The target is a PilZ domain-containing protein from Alteromonadaceae.

Target sequence: MLAYDDNRNFYRMLINAECKITTKDDSFTGVCKDLSASGMSFELENKLLTVGTTVTIEIDSQNREIPSFSADAKVVREPISHDNKYVIGVKFTQMH

Starting minibinder: QEEEEEEEKDLLSAYIIALHLFPRVKKIVEENGDEPSEEEIFRAYYRRFRRKFSSRRLKKYRKKFVRNFRRDIRALLKERKEEQ

Computed backbone of the complex, before any changes:
């Protein structure tokens, strides 16, 4: 049985939308850079989340009539850093 | 310029709508073993959002999400067949 997810089968939307990332102890505001049915990446300033970290992510559309998208996720890639920003890739473990 | 920004917000909204529907459609595929009809997909969409949107907005978002949502449904069906 394959142990990894194939993110490349799903449509990936490139966006720059604000998202909220919640860990066990903290919550952060980030910028979602891409989004698919299997996972997403987001950018945080001055904060690193390491591989294996579990989070809850919430993405609001700019339309109040649409419920936010929320999911549990796990960091699956080494973060990419540039300046004081980190791009973090996660795989959804449960959509809400 | 503002028209392009509004179109990008509408595409994001349509995609978030698709993400809300994806788990339900996935469950339908898993339960029935068959590709859902377009009618079944839109019934789920209308049931989920009819109380949230005007009729005009329901048509707008229905039109905008279908292409990308069909791609994701096809990917899911391919994965299911390969696992069986």
């Amino acid at each position: 049985m394959l142990a990894y997810d194939d993110n490349r089968n799903f449509y990936r939307m490139l966006i720059n939308a604000e998202c909220k990332i919640t860990t066990k102890d903290d919550s952060f505001t980030g910028v979602c850079k891409d989004l698919s049915a299997s996972g997403m990446s987001f950018e945080l300033e001055n904060k690193l989340l390491t591989v294996g970290t579990t989070v809850t992510i919430e993405i609001d559309s700019q339309n109040r009539e649409i419920p936010s998208f929320s999911a549990d996720a796990k960091v699956v890639r080494e973060p990419i850093s540039h300046d004081n920003k980190y791009v973090i890739g996660v795989k959804f473990t449960q959509m809400h | 310029q503002e028209e392009e920004e509004e179109e990008e917000k509408d595409l994001l909204s349509a995609y978030i709508i698709a993400l809300h529907l994806f788990p339900r459609v996935k469950k339908i595929v898993e339960e029935n073993g068959d590709e859902p009809s377009e009618e079944e997909i839109f019934r789920a969409y209308y049931r989920r959002f009819r109380r949230k949107f005007s009729s005009r907005r329901l048509k707008k978002y229905r039109k905008k999400f279908v292409r990308n949502f069909r791609r994701d449904i096809r990917a899911l069906l391919k994965e299911r067949k390969e696992e069986q």

All structures and outcomes here were computed rather than measured, with each mutant judged by how its predicted interface scored.

## Ile17Leu and Ala75Ile

The first mutant combined Ile17Leu in helix 1 with Ala75Ile in helix 3, and it came out ahead of the starting design in the prediction. The start could not be placed reliably on the target, but now Leu17 rested against target Ile66 and Ile75 against target Phe10. A larger hydrophobic side chain at 75 plausibly reached the ring better than alanine, though either mutation could have been responsible. This became the current lead.

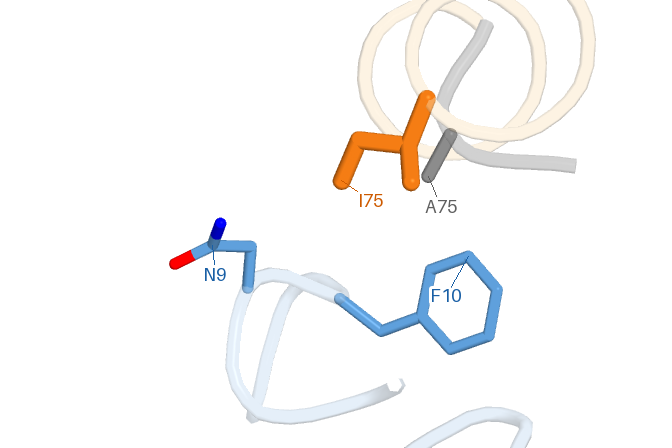
Ala75Ile beside target Asn9 and Phe10, with the old side chain in gray, the new one in orange and target residues in blue. These views use one predicted model apiece and draw its polar contacts as dashes; some don't hold up in repeat predictions, and the text doesn't count them.

## Ile16Leu and Leu19Val

Ile16Leu with Leu19Val, both in helix 1, was inferior by the score. In the current lead, Ile16 touched target Ser61 and Phe69, while Leu19 lay against target Leu35, Ala37 and Phe69. The mutant had no dependable binding mode. Since both replacements were still hydrophobic, this patch seemed to be selective about shape.

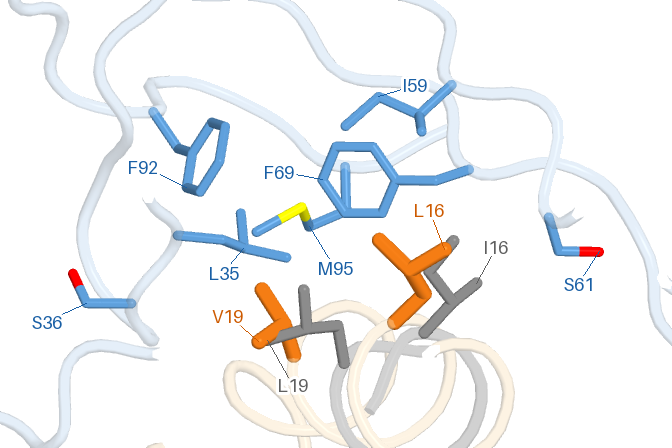
Leu19Val and Ile16Leu among target Leu35, Ile59, Ser61 and Phe69.

## Leu19Arg and Leu76Ala

Pairing Leu19Arg with Leu76Ala put the design far behind in the prediction, with no clear placement on the target. Arginine would bring a charge into the nonpolar patch around binder position 19, and alanine would remove most of the helix 3 side chain that met target Phe10. Either could have been costly.

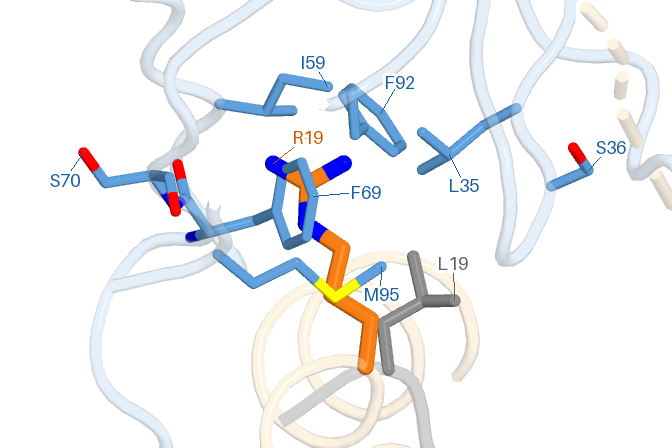
Leu19Arg laid onto the current lead's pose, near target Leu35, Ile59 and Phe69.

## Lys9Asn and Asp72Glu

Lys9Asn plus Asp72Glu was expected to reduce affinity sharply. Lys9 in helix 1 had leaned on target Gln62. Asp72 in helix 3 had touched target Phe10 and hydrogen-bonded to the backbone of target Tyr11. Glutamate keeps the charge but adds a carbon, which may have spoiled that bond's geometry, although the mutant complex was too uncertain to show it.

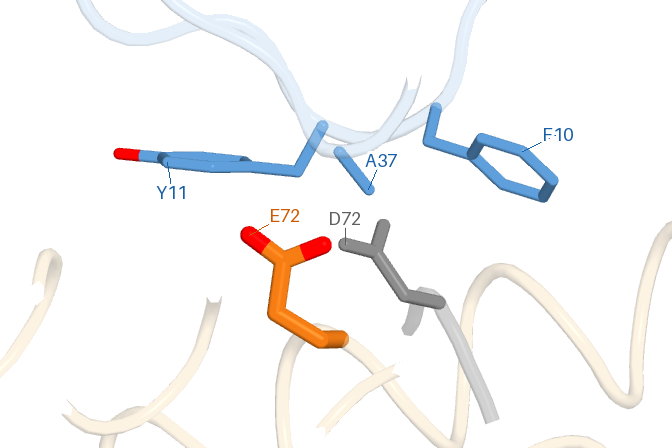
Asp72Glu with target Phe10, Tyr11 and Ala37.

## Leu12Met and Phe22Tyr

The helix 1 mutations Leu12Met and Phe22Tyr came out behind the current lead. Leu12 had only grazed target Met13, Ile15, Ala17, Asp60 and Gln62, whereas Phe22 sat against target Phe10 and Ala37. The mutant found no convincing orientation. Methionine's flexibility, or a new hydroxyl beside nonpolar groups, might explain the loss.

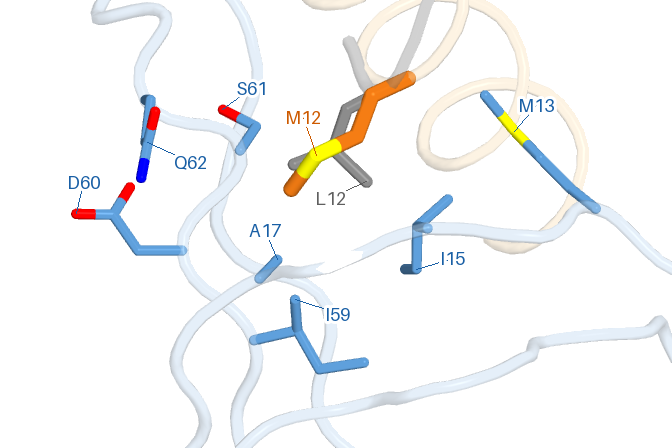
Leu12Met near target Met13, Ile15, Ala17 and Gln62.

## Arg51Glu and Leu76Arg

With Arg51Glu and Leu76Arg, the binder was inferior by the score, and its position became uncertain. Arg51 in helix 2 had hydrogen-bonded to the backbone of target Glu65. Glutamate cannot donate such a bond and would put like charges close together. Meanwhile, arginine at binder position 76 was probably a poorer partner than leucine for target Phe10.

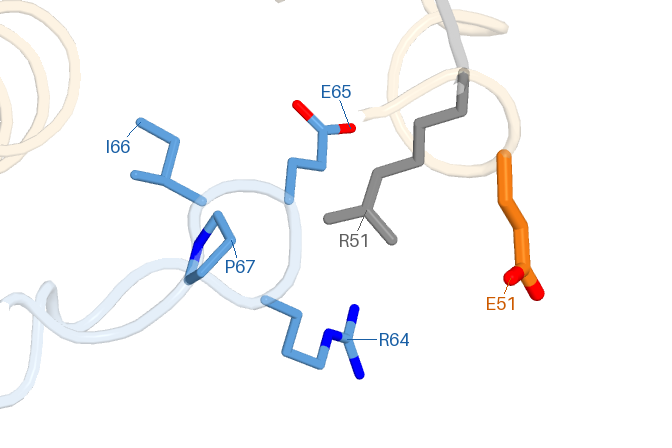
Arg51Glu alongside target Arg64, Glu65, Ile66 and Pro67.

## Leu11Tyr and Leu19Ile

Predicted affinity fell with Leu11Tyr and Leu19Ile, and no reliable complex emerged. Leu11 in helix 1 had just brushed target Met13, so its contacts offered little explanation. At binder position 19, isoleucine branches near the backbone, as valine does, and may have fitted target Leu35 and Phe69 less comfortably than leucine.

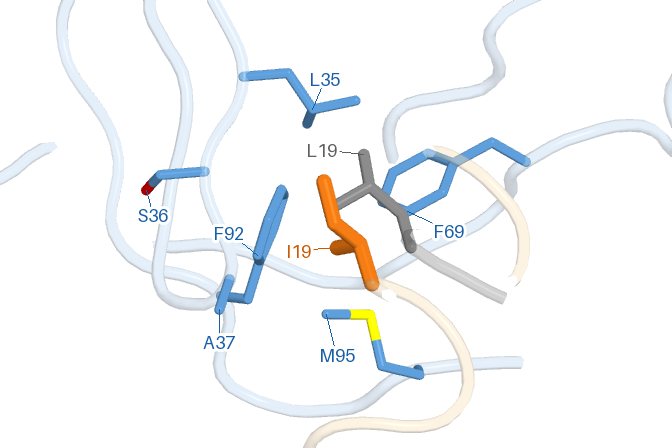
Leu19Ile facing target Leu35, Ala37 and Phe69.

## Ile16Tyr and Ile75Val

The mutant carrying Ile16Tyr and Ile75Val was far inferior by the score and lacked a well-defined pose. Tyrosine may have been too bulky for the space Ile16 occupied beside target Ser61 and Phe69. Valine also trimmed the helix 3 side chain that had reached target Phe10, so the blame could not be divided.

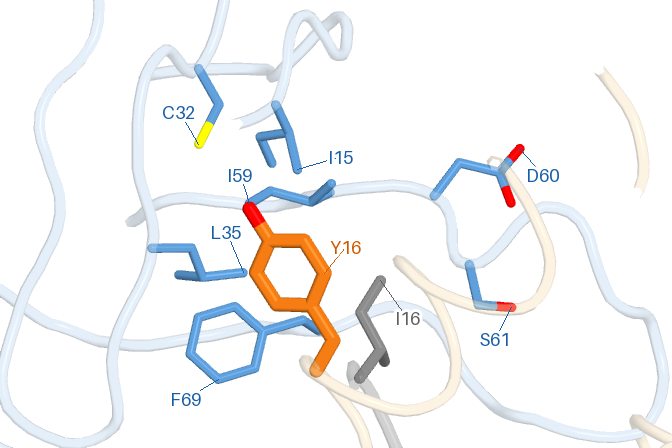
Ile16Tyr superimposed on the current lead's pose, with target Ile59, Ser61 and Phe69.

## Tyr15Phe

Tyr15Phe in helix 1 came out about level in the prediction. Both rings nestled against target Tyr11, Met13, Leu35 and Ser36, but phenylalanine gave up the hydrogen bond to the backbone of target Tyr11. The ring therefore appeared to matter more than its hydroxyl. The current lead kept tyrosine.

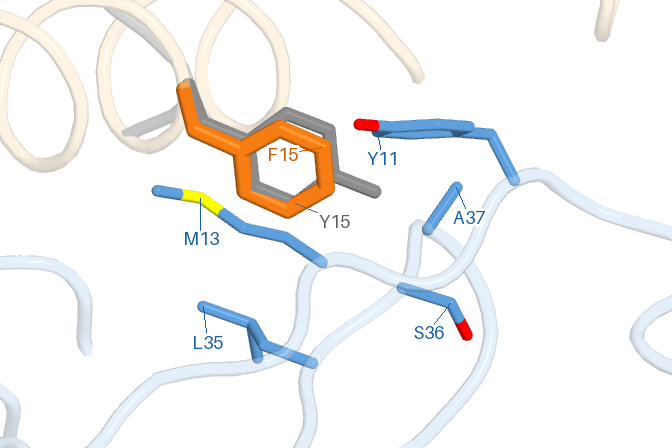
Tyr15Phe amid target Tyr11, Met13, Leu35 and Ser36.

## Leu12Glu and Asp72Asn

A large drop in expected affinity followed Leu12Glu and Asp72Asn, leaving the binding mode unresolved. Glutamate introduced a charge where Leu12 had skimmed both nonpolar target residues and the target's acidic Asp60. Asparagine retained the size of binder Asp72 but removed its charge, possibly weakening the bond to the backbone of target Tyr11.

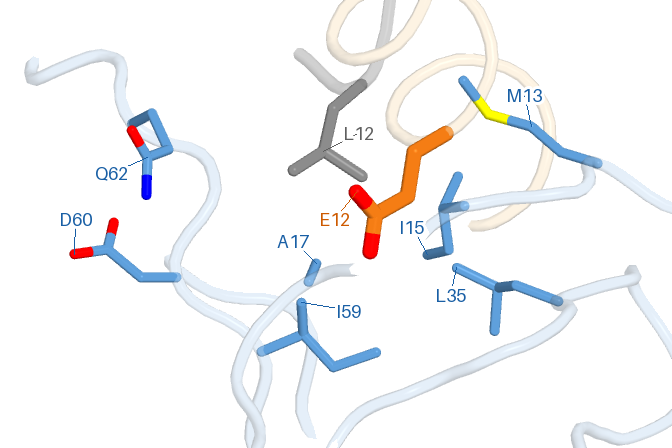
Leu12Glu placed on the current lead's pose, near target Met13, Ile15, Ala17 and Asp60.

## His20Tyr

On its own, His20Tyr was inferior to the current lead by the score. His20 in helix 1 had hydrogen-bonded to the backbone of target Pro67 and Ser68 while resting on that proline. The mutant could not be positioned with confidence, suggesting that tyrosine's longer ring and lone hydroxyl could not stand in for histidine's ring nitrogens.

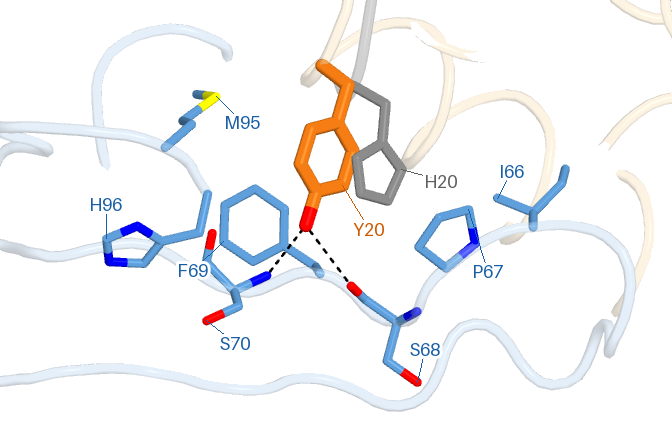
His20Tyr next to target Pro67, Ser68 and Phe69.

## Arg57Gln and Asp72Glu

Arg57Gln together with Asp72Glu came out far behind in the prediction, without a trustworthy pose. Arg57, in a binder loop, had formed a salt bridge with target Glu65 that neutral glutamine could not reproduce. Another steep loss involving binder Asp72 pointed toward its backbone hydrogen bond as important, though a second mutation had accompanied it each time.

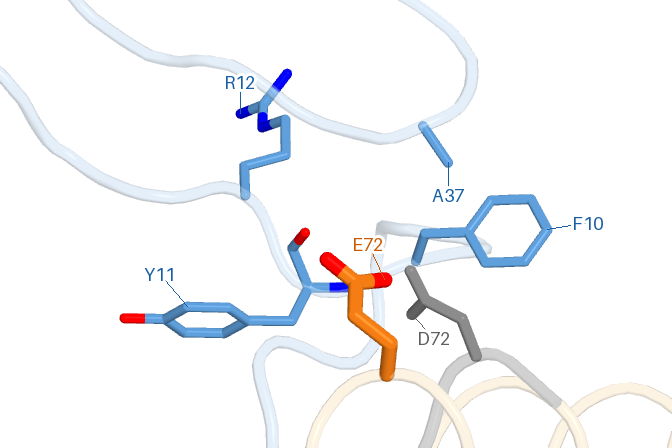
Asp72Glu beside target Phe10, Tyr11, Arg12 and Ala37.

## Lys9His and Ser13Tyr

Lys9His and Ser13Tyr in helix 1 were expected to reduce affinity greatly. Ser13 had hydrogen-bonded to the backbone of target Ser61, next to where Lys9 met target Gln62. Serine allows a close approach that a bulky tyrosine would probably block, but the mutant's placement was too doubtful to confirm this.

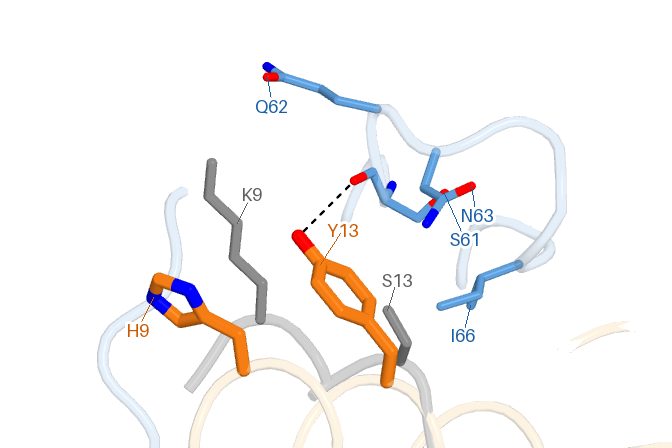
Ser13Tyr and Lys9His with target Ser61, Gln62, Asn63 and Ile66.

## Glu5Lys and Pro36Val

Glu5Lys in helix 1 and Pro36Val in a loop made a mutant that was superior by the score. Neither position held a consistent target contact before or after, so the contacts did not explain the gain. Lysine might have eased repulsion within the binder's glutamate-rich opening stretch. Both mutations entered the current lead.

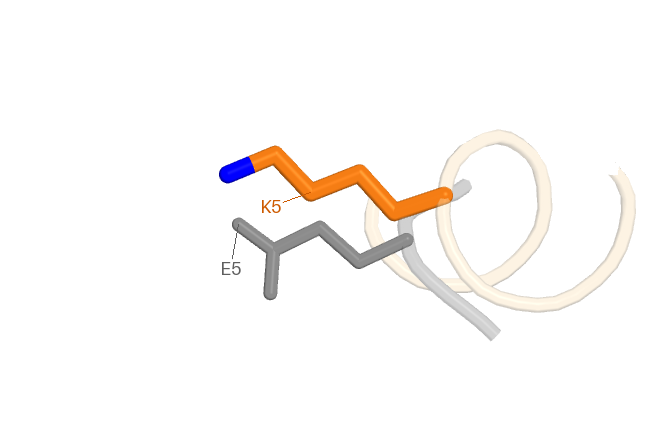
Glu5Lys, with no target residue near enough to draw.

## Pro23Ala

Pro23Ala was expected to enhance affinity and was carried forward. Alanine touched target Met95, as proline had, and elsewhere binder Ile75 gained a contact with target Arg8. Proline lacks the backbone hydrogen needed for regular helical bonding, so alanine may have helped by steadying helix 1.

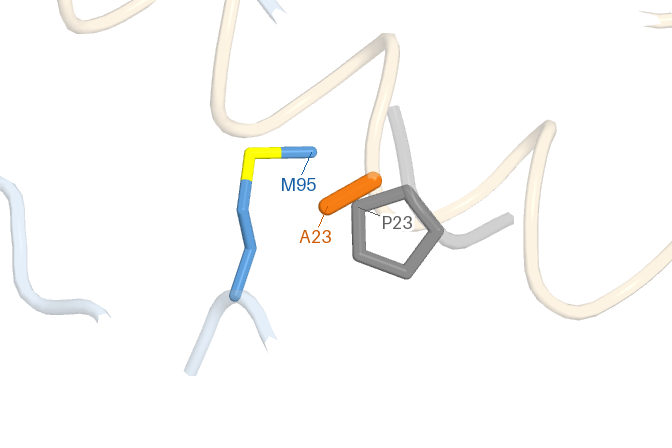
Pro23Ala beside target Met95.

## Lys27Arg and Ala44Lys

Lys27Arg in helix 1 and Ala44Lys in helix 2 came out ahead in the prediction, and this mutant became the current lead. Neither the old nor the new residues engaged the target steadily, and binder Ile75 lost its contact with target Arg8. The contacts left this improvement unexplained.

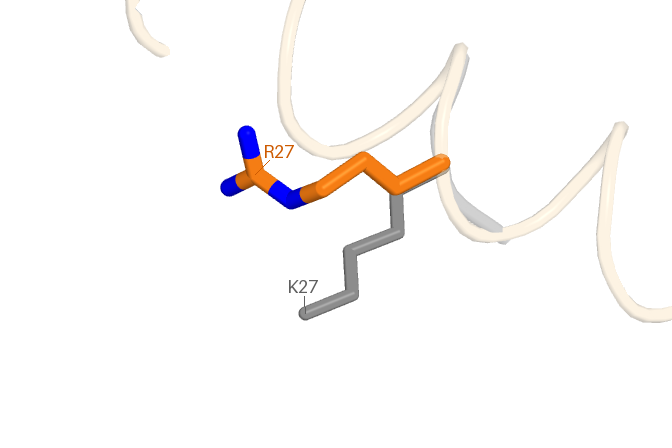
Lys27Arg, with no target residue within drawing distance.

## Lys26Asn and Arg57Ile

The combination of Lys26Asn and Arg57Ile was inferior by the score. In the current lead, Lys26 in helix 1 lightly touched target Met95, and the loop's Arg57 now only brushed target Gln62 and Asn63. Neither replacement kept a lasting contact. Binder Ile75 regained target Arg8, but binder Glu79 parted from target Phe10. These small losses may have added up.

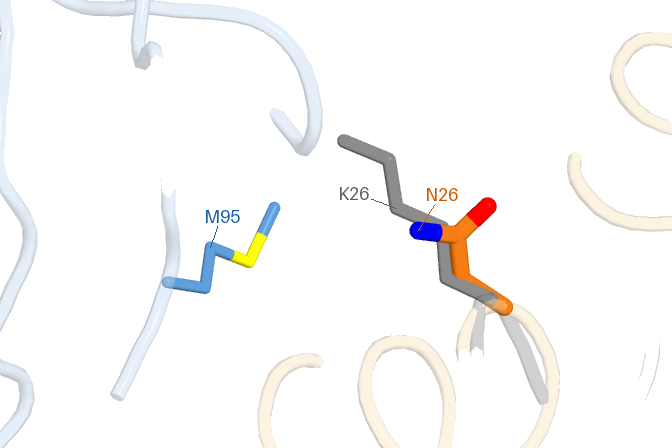
Lys26Asn near target Met95.

## What the predictions favor

The best design carried Glu5Lys, Ile17Leu, Pro23Ala, Lys27Arg, Pro36Val, Ala44Lys and Ala75Ile. It came out far ahead of the start, with a confidently predicted interface.

Final sequence: QEEEKEEEKDLLSAYILALHLFARVKRIVEENGDEVSEEEIFRKYYRRFRRKFSSRRLKKYRKKFVRNFRRDIRILLKERKEEQ

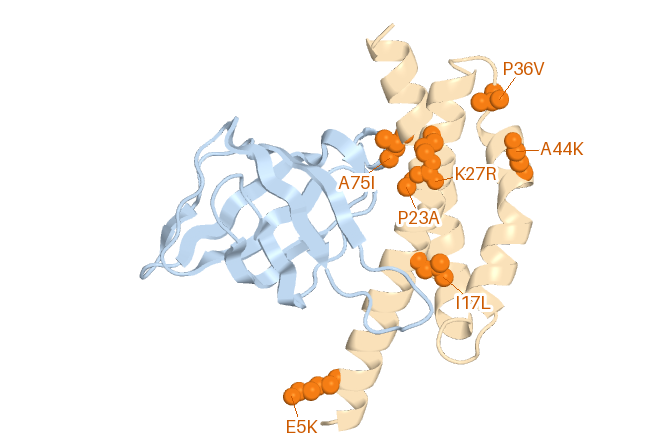
The final complex, with the target in pale blue, the binder in pale orange and side chains that differ from the start as orange spheres.

The predictions favor an interface carried by binder helices 1 and 3. On helix 1, that means an aromatic ring at 15 against target Tyr11, Met13 and Leu35, with Ile16 and Leu19 fitted around target Phe69 and Leu17 on target Ile66. Compact polar residues, Ser13 and His20, bond to the target backbone, and alanine is preferred over proline at 23.

Around target Phe10, the favored binder gathers hydrophobic Phe22, Ile75 and Leu76, while its Asp72 bonds to the backbone of target Tyr11. Most of these preferences are inferred from paired mutations, as only positions 15, 20 and 23 were changed alone.

The predictions argue against charges at binder positions 12, 19 and 76, tyrosine at 13, 16 and 20, and shorter side chains on target Phe10. Even conservative swaps deserve caution: every mutant that replaced binder Ile16, Leu19 or Asp72 came out behind.